The target is 3-hydroxyacyl-[acyl-carrier-protein] dehydratase from an unclassified Mucilaginibacter.

Target sequence: MLQQHLFTFTDLQTEGDIVKTNIKLNPLHPIFKGHFPDNPILPGVCMMQMVKEVAEAYINKKIKLVLGQDLKFLSVINPEENTIIQIELKINIEGEEIRIGAQLLDNANVFFKFKGTFELCPIVL

Starting minibinder sequence: MAYDYSFSGKPLSKAQLARVIAYDFVDSFPIVLGEEEGEKAFVEFLKEFLENLLGVDASEFEERFLAYLKKGPEEAKELIAKEIEKLMN

Predicted starting complex, target first:
Amino acid sequence: MLQQHLFTFTDLQTEGDIVKTNIKLNPLHPIFKGHFPDNPILPGVCMMQMVKEVAEAYINKKIKLVLGQDLKFLSVINPEENTIIQIELKINIEGEEIRIGAQLLDNANVFFKFKGTFELCPIVL
Amino acid sequence: MAYDYSFSGKPLSKAQLARVIAYDFVDSFPIVLGEEEGEKAFVEFLKEFLENLLGVDASEFEERFLAYLKKGPEEAKELIAKEIEKLMN
């Protein structure tokens, strides 16, 4: 059975304070059968998950969302039309508190703006 | 279809964040009700999402989420939001 990942990303790049990478969407992911059969649309919660996972790859630590300051869903993402999405993060770390501002975009659109506070996850044994 | 959940720079409460998550999940899957593969994918994804994003134990959610979805989307939104808020505790 083919392992179904919703998205993947390449190595992270940093330019000043900004962490950047490209997200490659999997339009064949089963979630798109339900959202929506003839018009696949990426759920907004998946965009929040992308921010978390890219941030974890940069920090190399597990984090959890504890506070959402700003969530703006500005344009829909169709994985068949928008298969490659740019993500940019600004990450501020103060002890165990991690504040993240993020955008998902391409050359033509800003799809999502996020600002939230994360905490380091405890090690689960 | 643009949404703006910011409220003049004020952070969302736990209840507000739970409702954003629940509403987006339920609105994402209105067509899958009655399709076994879609319902299973929805529940598996939601469980993984809650565990990974919020750091909560969502192991007991699967049967309750399926039951809530079958009540219809408006009731499901509120019931799922309440469960997520409880998990965020």

All structures and binding outcomes here are computed predictions, not laboratory measurements.

What happens to the starting binder, our first reference, with tyrosine in place of Lys10, threonine in place of Ser28 and glutamine in place of Leu54? Lys10 grazes target Gln69, Ser28 meets target His35 and Pro43, and Leu54 rests against target Leu65.

Result: The design ranks far worse and cannot be placed reliably on the target. Making the leucine contact polar may contribute.

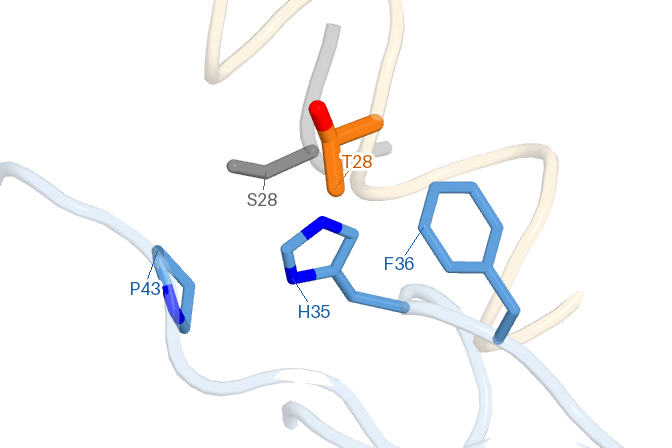
Threonine (orange) in place of binder Ser28 (gray), overlaid on the reference pose, with target His35, Phe36 and Pro43 in blue. Only one of the repeated predictions is pictured each time, with dashes for its possible hydrogen bonds; only those that persist from model to model count as bonds in the text.

How does the binder fare with leucine in place of Ala41 and threonine in place of Phe49? Both sit in its second helix, where Ala41 has no steady partner and Phe49 touches target Val45 and Gln49.

Result: Predicted affinity is higher, and this design becomes the reference. Leu41 reaches target Pro30, Thr49 keeps target Val45, and binder Ile21 now meets that valine too. Added nonpolar contact or reduced crowding could explain the gain.

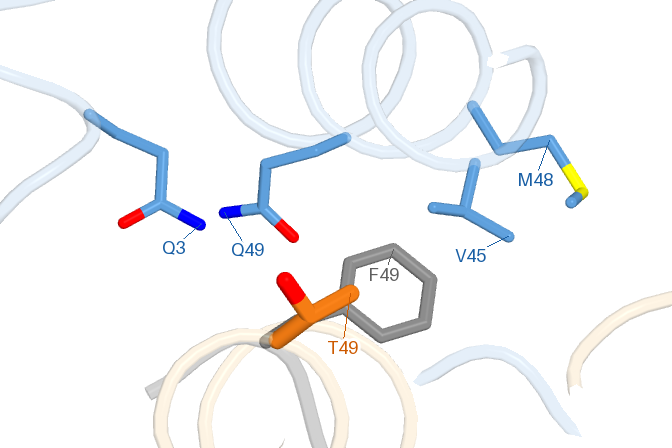
Threonine in place of binder Phe49, beside target Val45, Met48 and Gln49.

What about glutamate in place of Pro30 and aspartate in place of Leu54? Binder Pro30 lies against target Gly34, His35 and Phe36, and Leu54 against target Leu65.

Result: The pair is computed to be strongly unfavorable, with no dependable binding arrangement. Both changes put charge where nonpolar side chains made contact, which is probably costly.

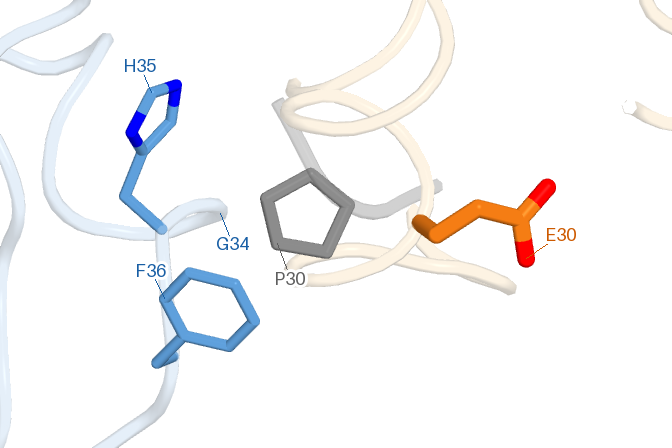
Glutamate in place of binder Pro30, overlaid on the reference pose near target Gly34, His35 and Phe36.

What follows from phenylalanine in place of Leu33 and arginine in place of Glu48? Binder Leu33, in a loop, has no lasting contact, while Glu48 touches target Met1, Leu2 and Gln3 and hydrogen-bonds to that leucine's backbone.

Result: Predicted affinity is much lower. Phe33 finds no partner and Arg48 keeps only target Met1, so the lost hydrogen bond may matter.

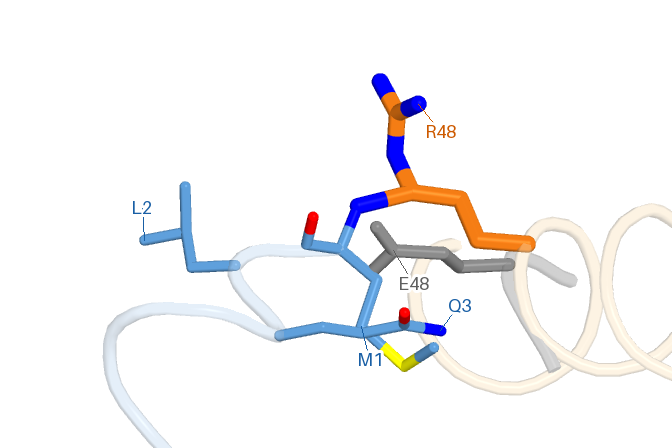
Arginine in place of binder Glu48, with target Met1, Leu2 and Gln3.

How do tryptophan in place of Tyr3 and isoleucine in place of Asp24 compare? Binder Tyr3 pairs its backbone with target Phe73, and Asp24, in the first helix, hydrogen-bonds to the backbone of target Gly44 and Val45.

Result: This design ranks worse. Trp3 loses steady contact, while Ile24 touches all three target residues without the hydrogen bonds. Aspartate probably suits the exposed amides at the start of this target helix.

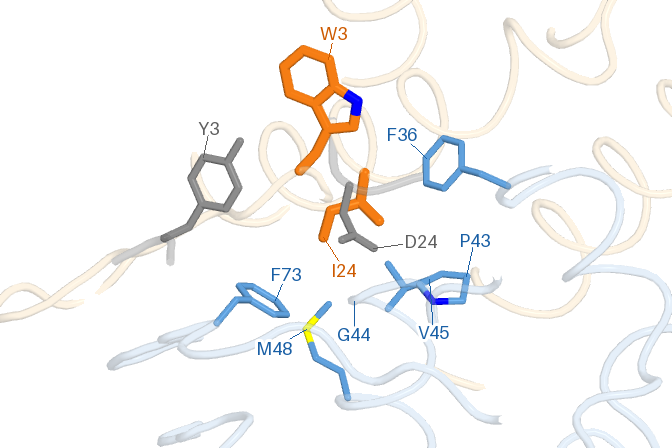
Isoleucine in place of binder Asp24 and tryptophan in place of Tyr3, with target Gly44, Val45 and Phe73.

What if the binder's opening loop has serine in place of Ala2, threonine in place of Asp4 and isoleucine in place of Tyr5? Ala2 and Asp4 skim the target between Leu71 and Leu74, while Tyr5 touches target Phe73 and pairs backbones with target Leu71.

Result: The changes are computed to be unfavorable. All three new residues make only glancing contact, suggesting a looser loop.

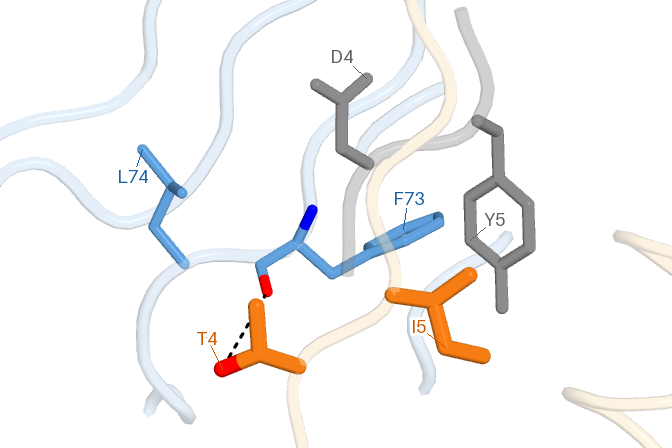
Isoleucine in place of binder Tyr5 and threonine in place of Asp4, superimposed near target Phe73 and Leu74.

What comes of tyrosine in place of each of Ser6, Asp27 and Pro30? In the binder, Ser6 hydrogen-bonds to target Asp70, Asp27 has no regular partner, and Pro30 meets target Gly34 through Phe36.

Result: The design ranks far worse, and its position is uncertain. Three bulky rings may be hard to accommodate.

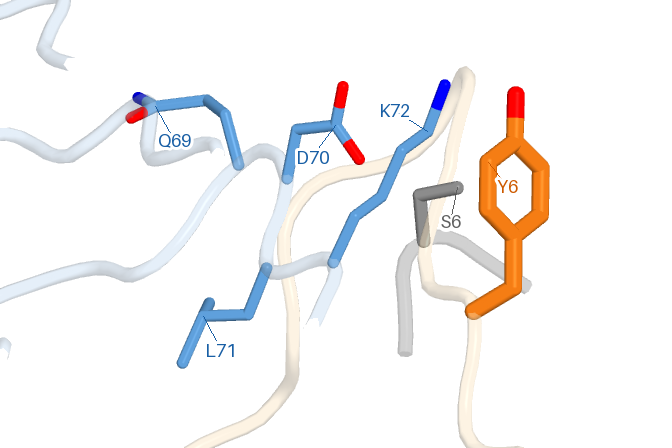
Tyrosine in place of binder Ser6, overlaid on the reference pose near target Gln69, Asp70 and Lys72.

How does the binder respond to tryptophan in place of Asp4, histidine in place of Lys10 and asparagine in place of Ser28? Asp4 brushes target Leu71 and Lys72, and Lys10 target Gln69. Ser28 touches target Pro43 and hydrogen-bonds through its backbone to target His35.

Result: Predicted affinity is lower. Trp4 gains target Phe73 and His10 stays peripheral, but Asn28 loses target Pro43, and binder Pro11 leaves target Leu67 and Gln69. The losses may outweigh the gains.

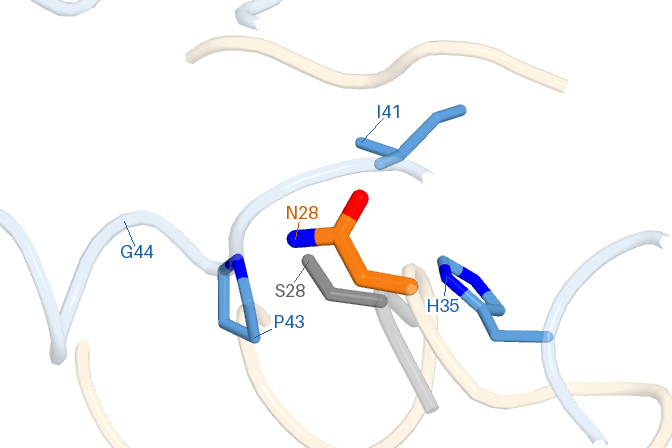
Asparagine in place of binder Ser28, with target His35, Ile41 and Pro43.

What about tryptophan in place of Asp27, isoleucine in place of Phe45 and valine in place of Asn52? Binder Asp27 lacks steady contact, Phe45 nestles among target Leu2, Leu6, Ile31 and Cys46, and the Asn52 backbone hydrogen-bonds to target Lys52.

Result: The combination is computed to be highly unfavorable and yields no trustworthy placement. Isoleucine may fill the nonpolar patch less well than the ring.

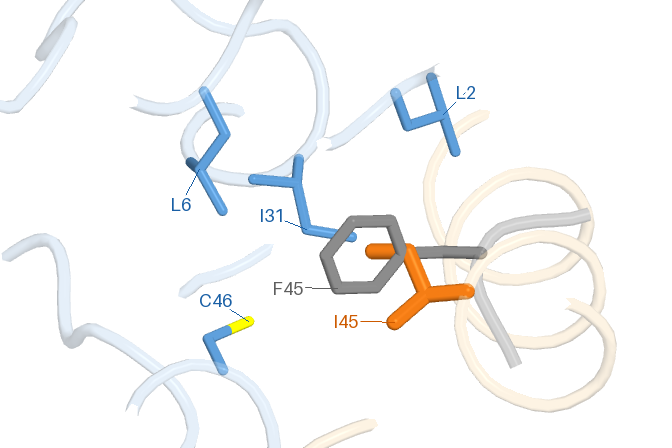
Isoleucine in place of binder Phe45, overlaid on the reference pose among target Leu2, Leu6, Ile31 and Cys46.

What happens with isoleucine in place of Phe29, alanine in place of Ile31 and serine in place of Asn52? Binder Phe29 touches target Ile31, the binder's own Ile31 has no steady partner, and Asn52 has its backbone bond to target Lys52.

Result: This design ranks far better and becomes the reference. Ile29 meets target Gly34, Ala31 pairs backbones with that glycine, and Ser52 adds hydrogen bonds to target Gln49 and Lys52. The binder shifts, bringing Tyr3 onto target Glu88 and Gln103, and Tyr5 onto target Lys90. Smaller side chains may permit closer seating.

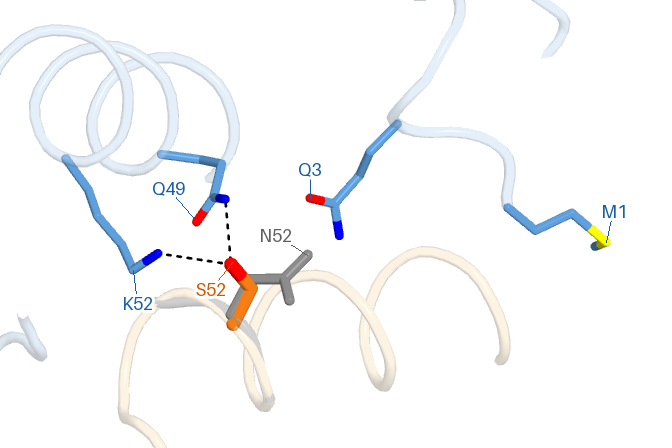
Serine in place of binder Asn52, with target Gln3, Gln49 and Lys52.

What if binder Ala31 stays, with phenylalanine back in place of Ile29 and asparagine in place of Ser52? Ile29 currently meets target Gly34, and Ser52 bonds to target Gln49 and Lys52.

Result: Predicted affinity is lower. Phe29 regains target Ile31, the Asn52 side chain bonds to target Gln3 instead, and the binder's Tyr3 and Tyr5 return to target Phe73. Ile29, Ser52 or both therefore seem to contribute.

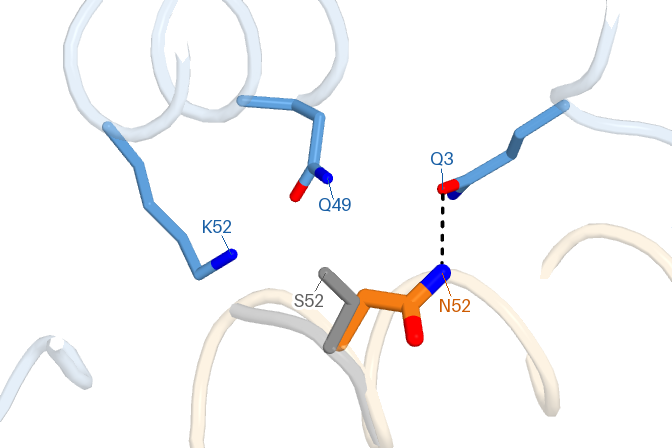
Asparagine in place of binder Ser52, with target Gln3, Gln49 and Lys52.

How do arginine in place of Leu12 and serine in place of Phe45 fare? The binder's loop residue Leu12 pairs backbones with target Gly68, and Phe45 contacts target Leu2, His29, Ile31 and Cys46.

Result: The design ranks much worse. In a shifted pose, Arg12 keeps the backbone bond and adds a bond to target Gln69, but Ser45 only grazes target Ile31. Losing the ring is the likelier cause.

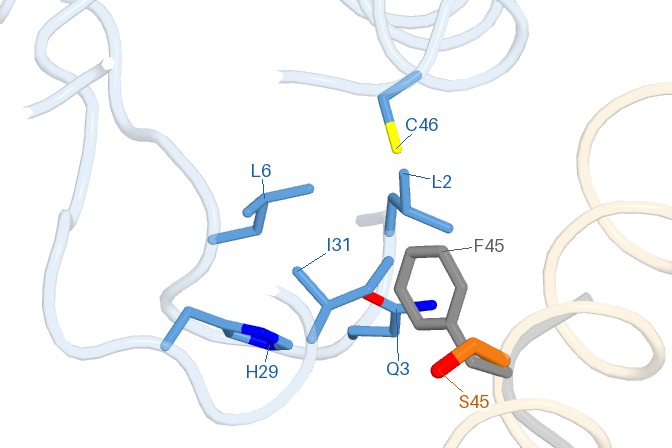
Serine in place of binder Phe45, with target Leu2, His29, Ile31 and Cys46.

What follows from arginine in place of Ser8, valine in place of Asp24 and threonine in place of Ala31? Binder Ser8 has no lasting contact, while Asp24 and Ala31 hydrogen-bond to the target backbone at Gly44 and Gly34, respectively.

Result: These changes are computed to be unfavorable. Val24 bonds to target Gly44 through its backbone, but Arg8 and Thr31 lack partners. The lost Ala31 bond may matter, as may a shift that brings binder Asp4 near the like-charged target Asp70.

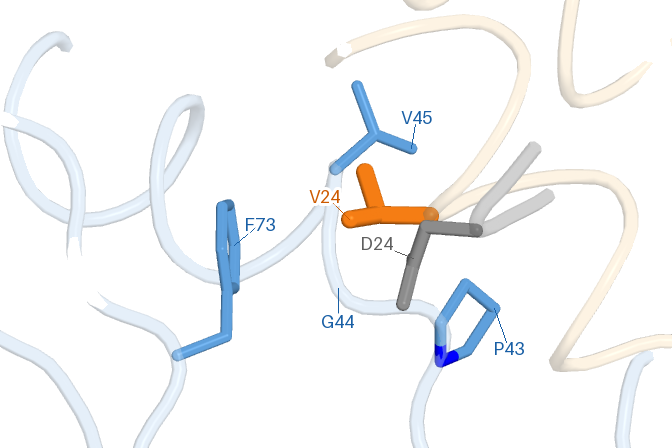
Valine in place of binder Asp24, with target Gly44, Val45 and Phe73.

What about arginine in place of Ser8, serine in place of Leu12 and tryptophan in place of Glu48? Binder Ser8 is unengaged, Leu12 lies against target Gly68, and Glu48 now just brushes target Met1.

Result: Predicted affinity is far lower. Arg8 and Trp48 find no steady partners, and Ser12 swaps the backbone pairing with target Gly68 for a side-chain bond. The binder shifts, perhaps because its loop is less well anchored.

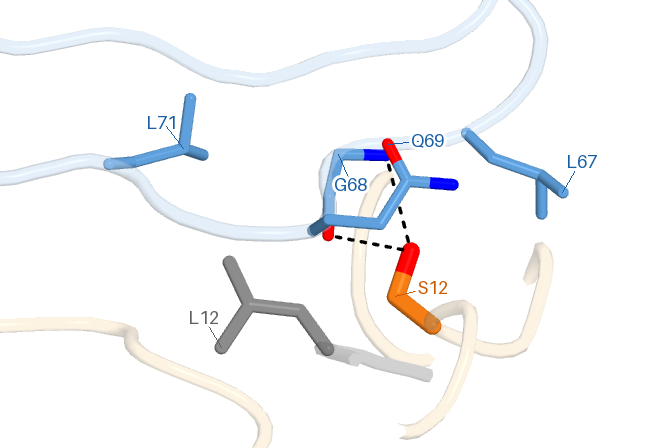
Serine in place of binder Leu12, with target Leu67, Gly68 and Gln69.

How does the binder take glutamate in place of Asp27 and arginine in place of Phe45? Asp27 skims target His35, and Phe45 fills the patch around target Leu2 and Ile31.

Result: The design ranks far worse, with no reliable pose. A charge in that largely nonpolar patch is a plausible cause.

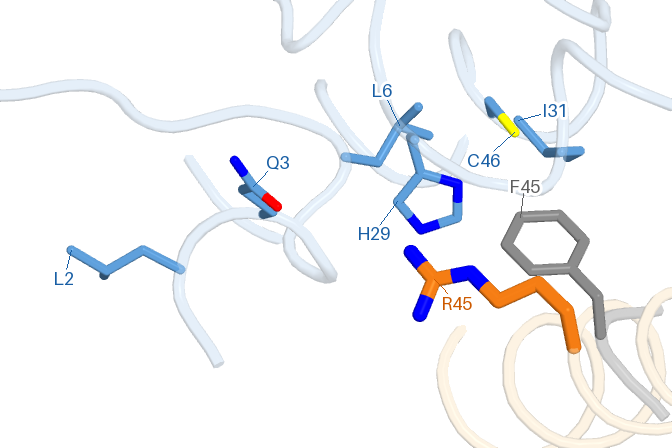
Arginine in place of binder Phe45, overlaid on the reference pose among target Leu2, His29, Ile31 and Cys46.

What comes of alanine in place of Phe7 and threonine in place of Asp27? Binder Phe7 lies across target Asp70 and Lys72, while Asp27 lightly touches target His35.

Result: The pair is computed to be very unfavorable. Ala7 loses contact, Thr27 grazes target Phe36, and the opening loop changes partners. The ring may help hold that loop in position.

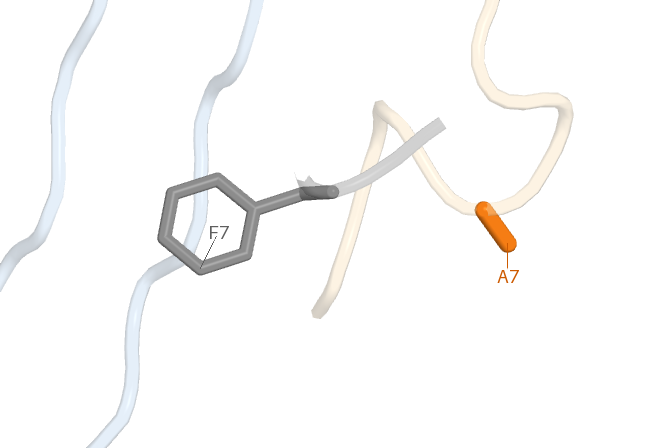
Alanine in place of binder Phe7, with the reference superimposed and no target residue near enough to show.

What happens with tryptophan in place of Tyr3, tyrosine in place of Ser8 and asparagine in place of Pro11? Binder Tyr3 meets target Ile18, Glu88 and Gln103, Ser8 has no regular partner, and Pro11 touches target Gln69.

Result: The design ranks worse. Tyr8 stays unengaged and Asn11 keeps target Gln69, but the pose shifts and Trp3 pairs with target Phe73. The larger ring may fit the tyrosine's site poorly.

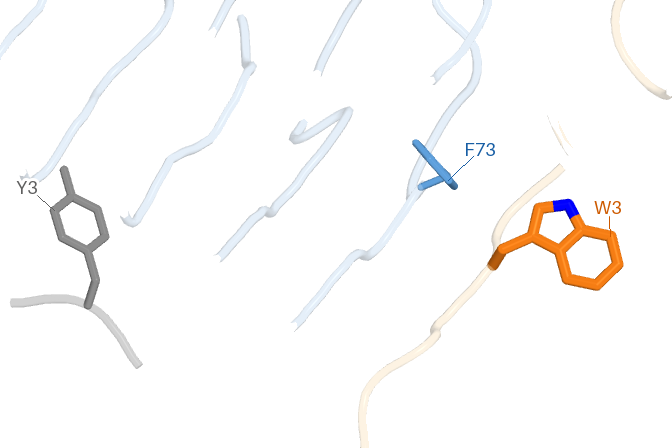
Tryptophan in place of binder Tyr3, with the reference superimposed, near target Phe73.

How do valine in place of Leu12, leucine in place of Ala31 and tyrosine in place of Leu53 compare? The original binder residues pair backbones with target Gly68, Gly34 and Leu65, respectively, and Leu53 also touches target Met48 and Lys52.

Result: Predicted affinity is much lower. The binder sits differently, with all three pairings gone: Val12 disengages, Leu31 meets target Leu2 and Ile31, and Tyr53 meets target Leu65, Gly68 and Leu71. Extra bulk may force the move.

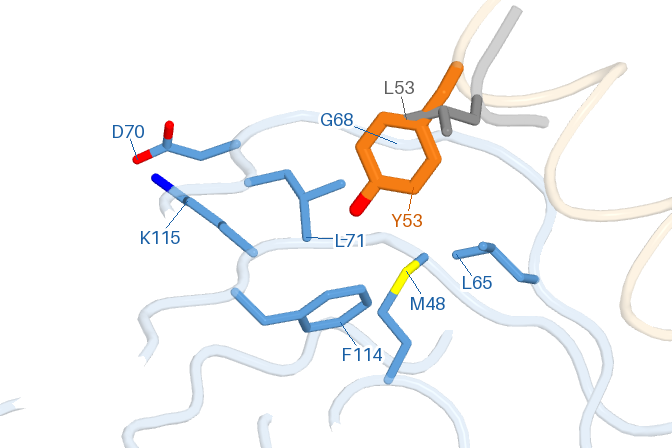
Tyrosine in place of binder Leu53, with the reference superimposed, near target Met48, Leu65, Gly68 and Leu71.

What about aspartate in place of Phe25, lysine in place of Ser28 and leucine in place of Phe42? Binder Phe25 skims target Ile31, Pro43 and Val45. Ser28 pairs backbones with target His35 beside target Ile41 and Pro43, and Phe42 covers target Ile31 and Gly34.

Result: This design ranks far worse. As the binder shifts, Asp25 bonds to target His35 and Gly44, Lys28 moves to target Phe36, and Leu42 loses contact. The new bonds apparently cannot offset the lost fit.

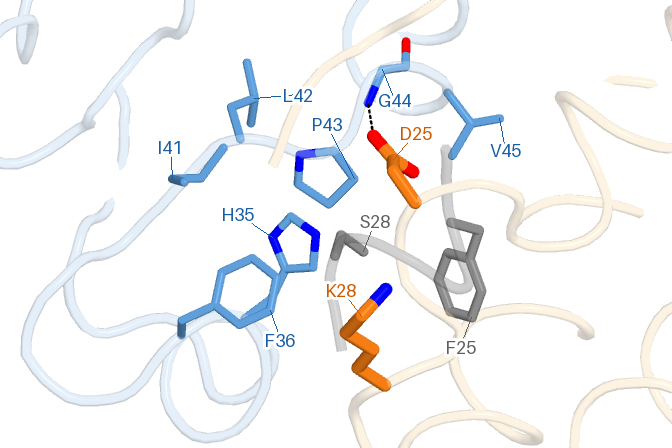
Aspartate in place of binder Phe25 and lysine in place of Ser28, with target His35, Phe36, Pro43 and Gly44.

The best design overall carries Ile29, Ala31, Leu41, Thr49 and Ser52. It ranks far better than the start, and its interface is predicted with confidence.

Final sequence: MAYDYSFSGKPLSKAQLARVIAYDFVDSIPAVLGEEEGEKLFVEFLKETLESLLGVDASEFEERFLAYLKKGPEEAKELIAKEIEKLMN

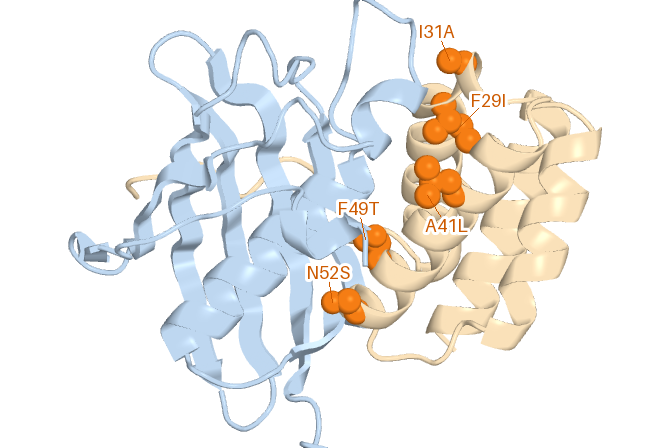
The final complex, with the target pale blue, the binder pale orange and side chains that differ from the start as orange spheres.

Because changes came in groups, the preferences of single positions are inferences. In the binder's opening loop, the predictions favor aromatic Tyr3, Tyr5 and Phe7 lying on the target's strands, with Leu12 pairing against target Gly68. In the first helix, they favor aspartate at 24 for the backbone of target Gly44, and compact Ser28, Pro30 and Ala31, alongside Ile29, against target Gly34 through Phe36. In the second helix, they favor phenylalanines at 42 and 45 around target Ile31, a modest threonine at 49 by target Val45, a small hydrogen-bonding serine at 52 for target Gln49 and Lys52, and leucines at 53 and 54 against target Leu65.

The predictions disfavor designs that remove the rings at binder positions 7 or 45, put polar or charged side chains at 45 or 54, or add bulk at 28, 30, 31 or 53.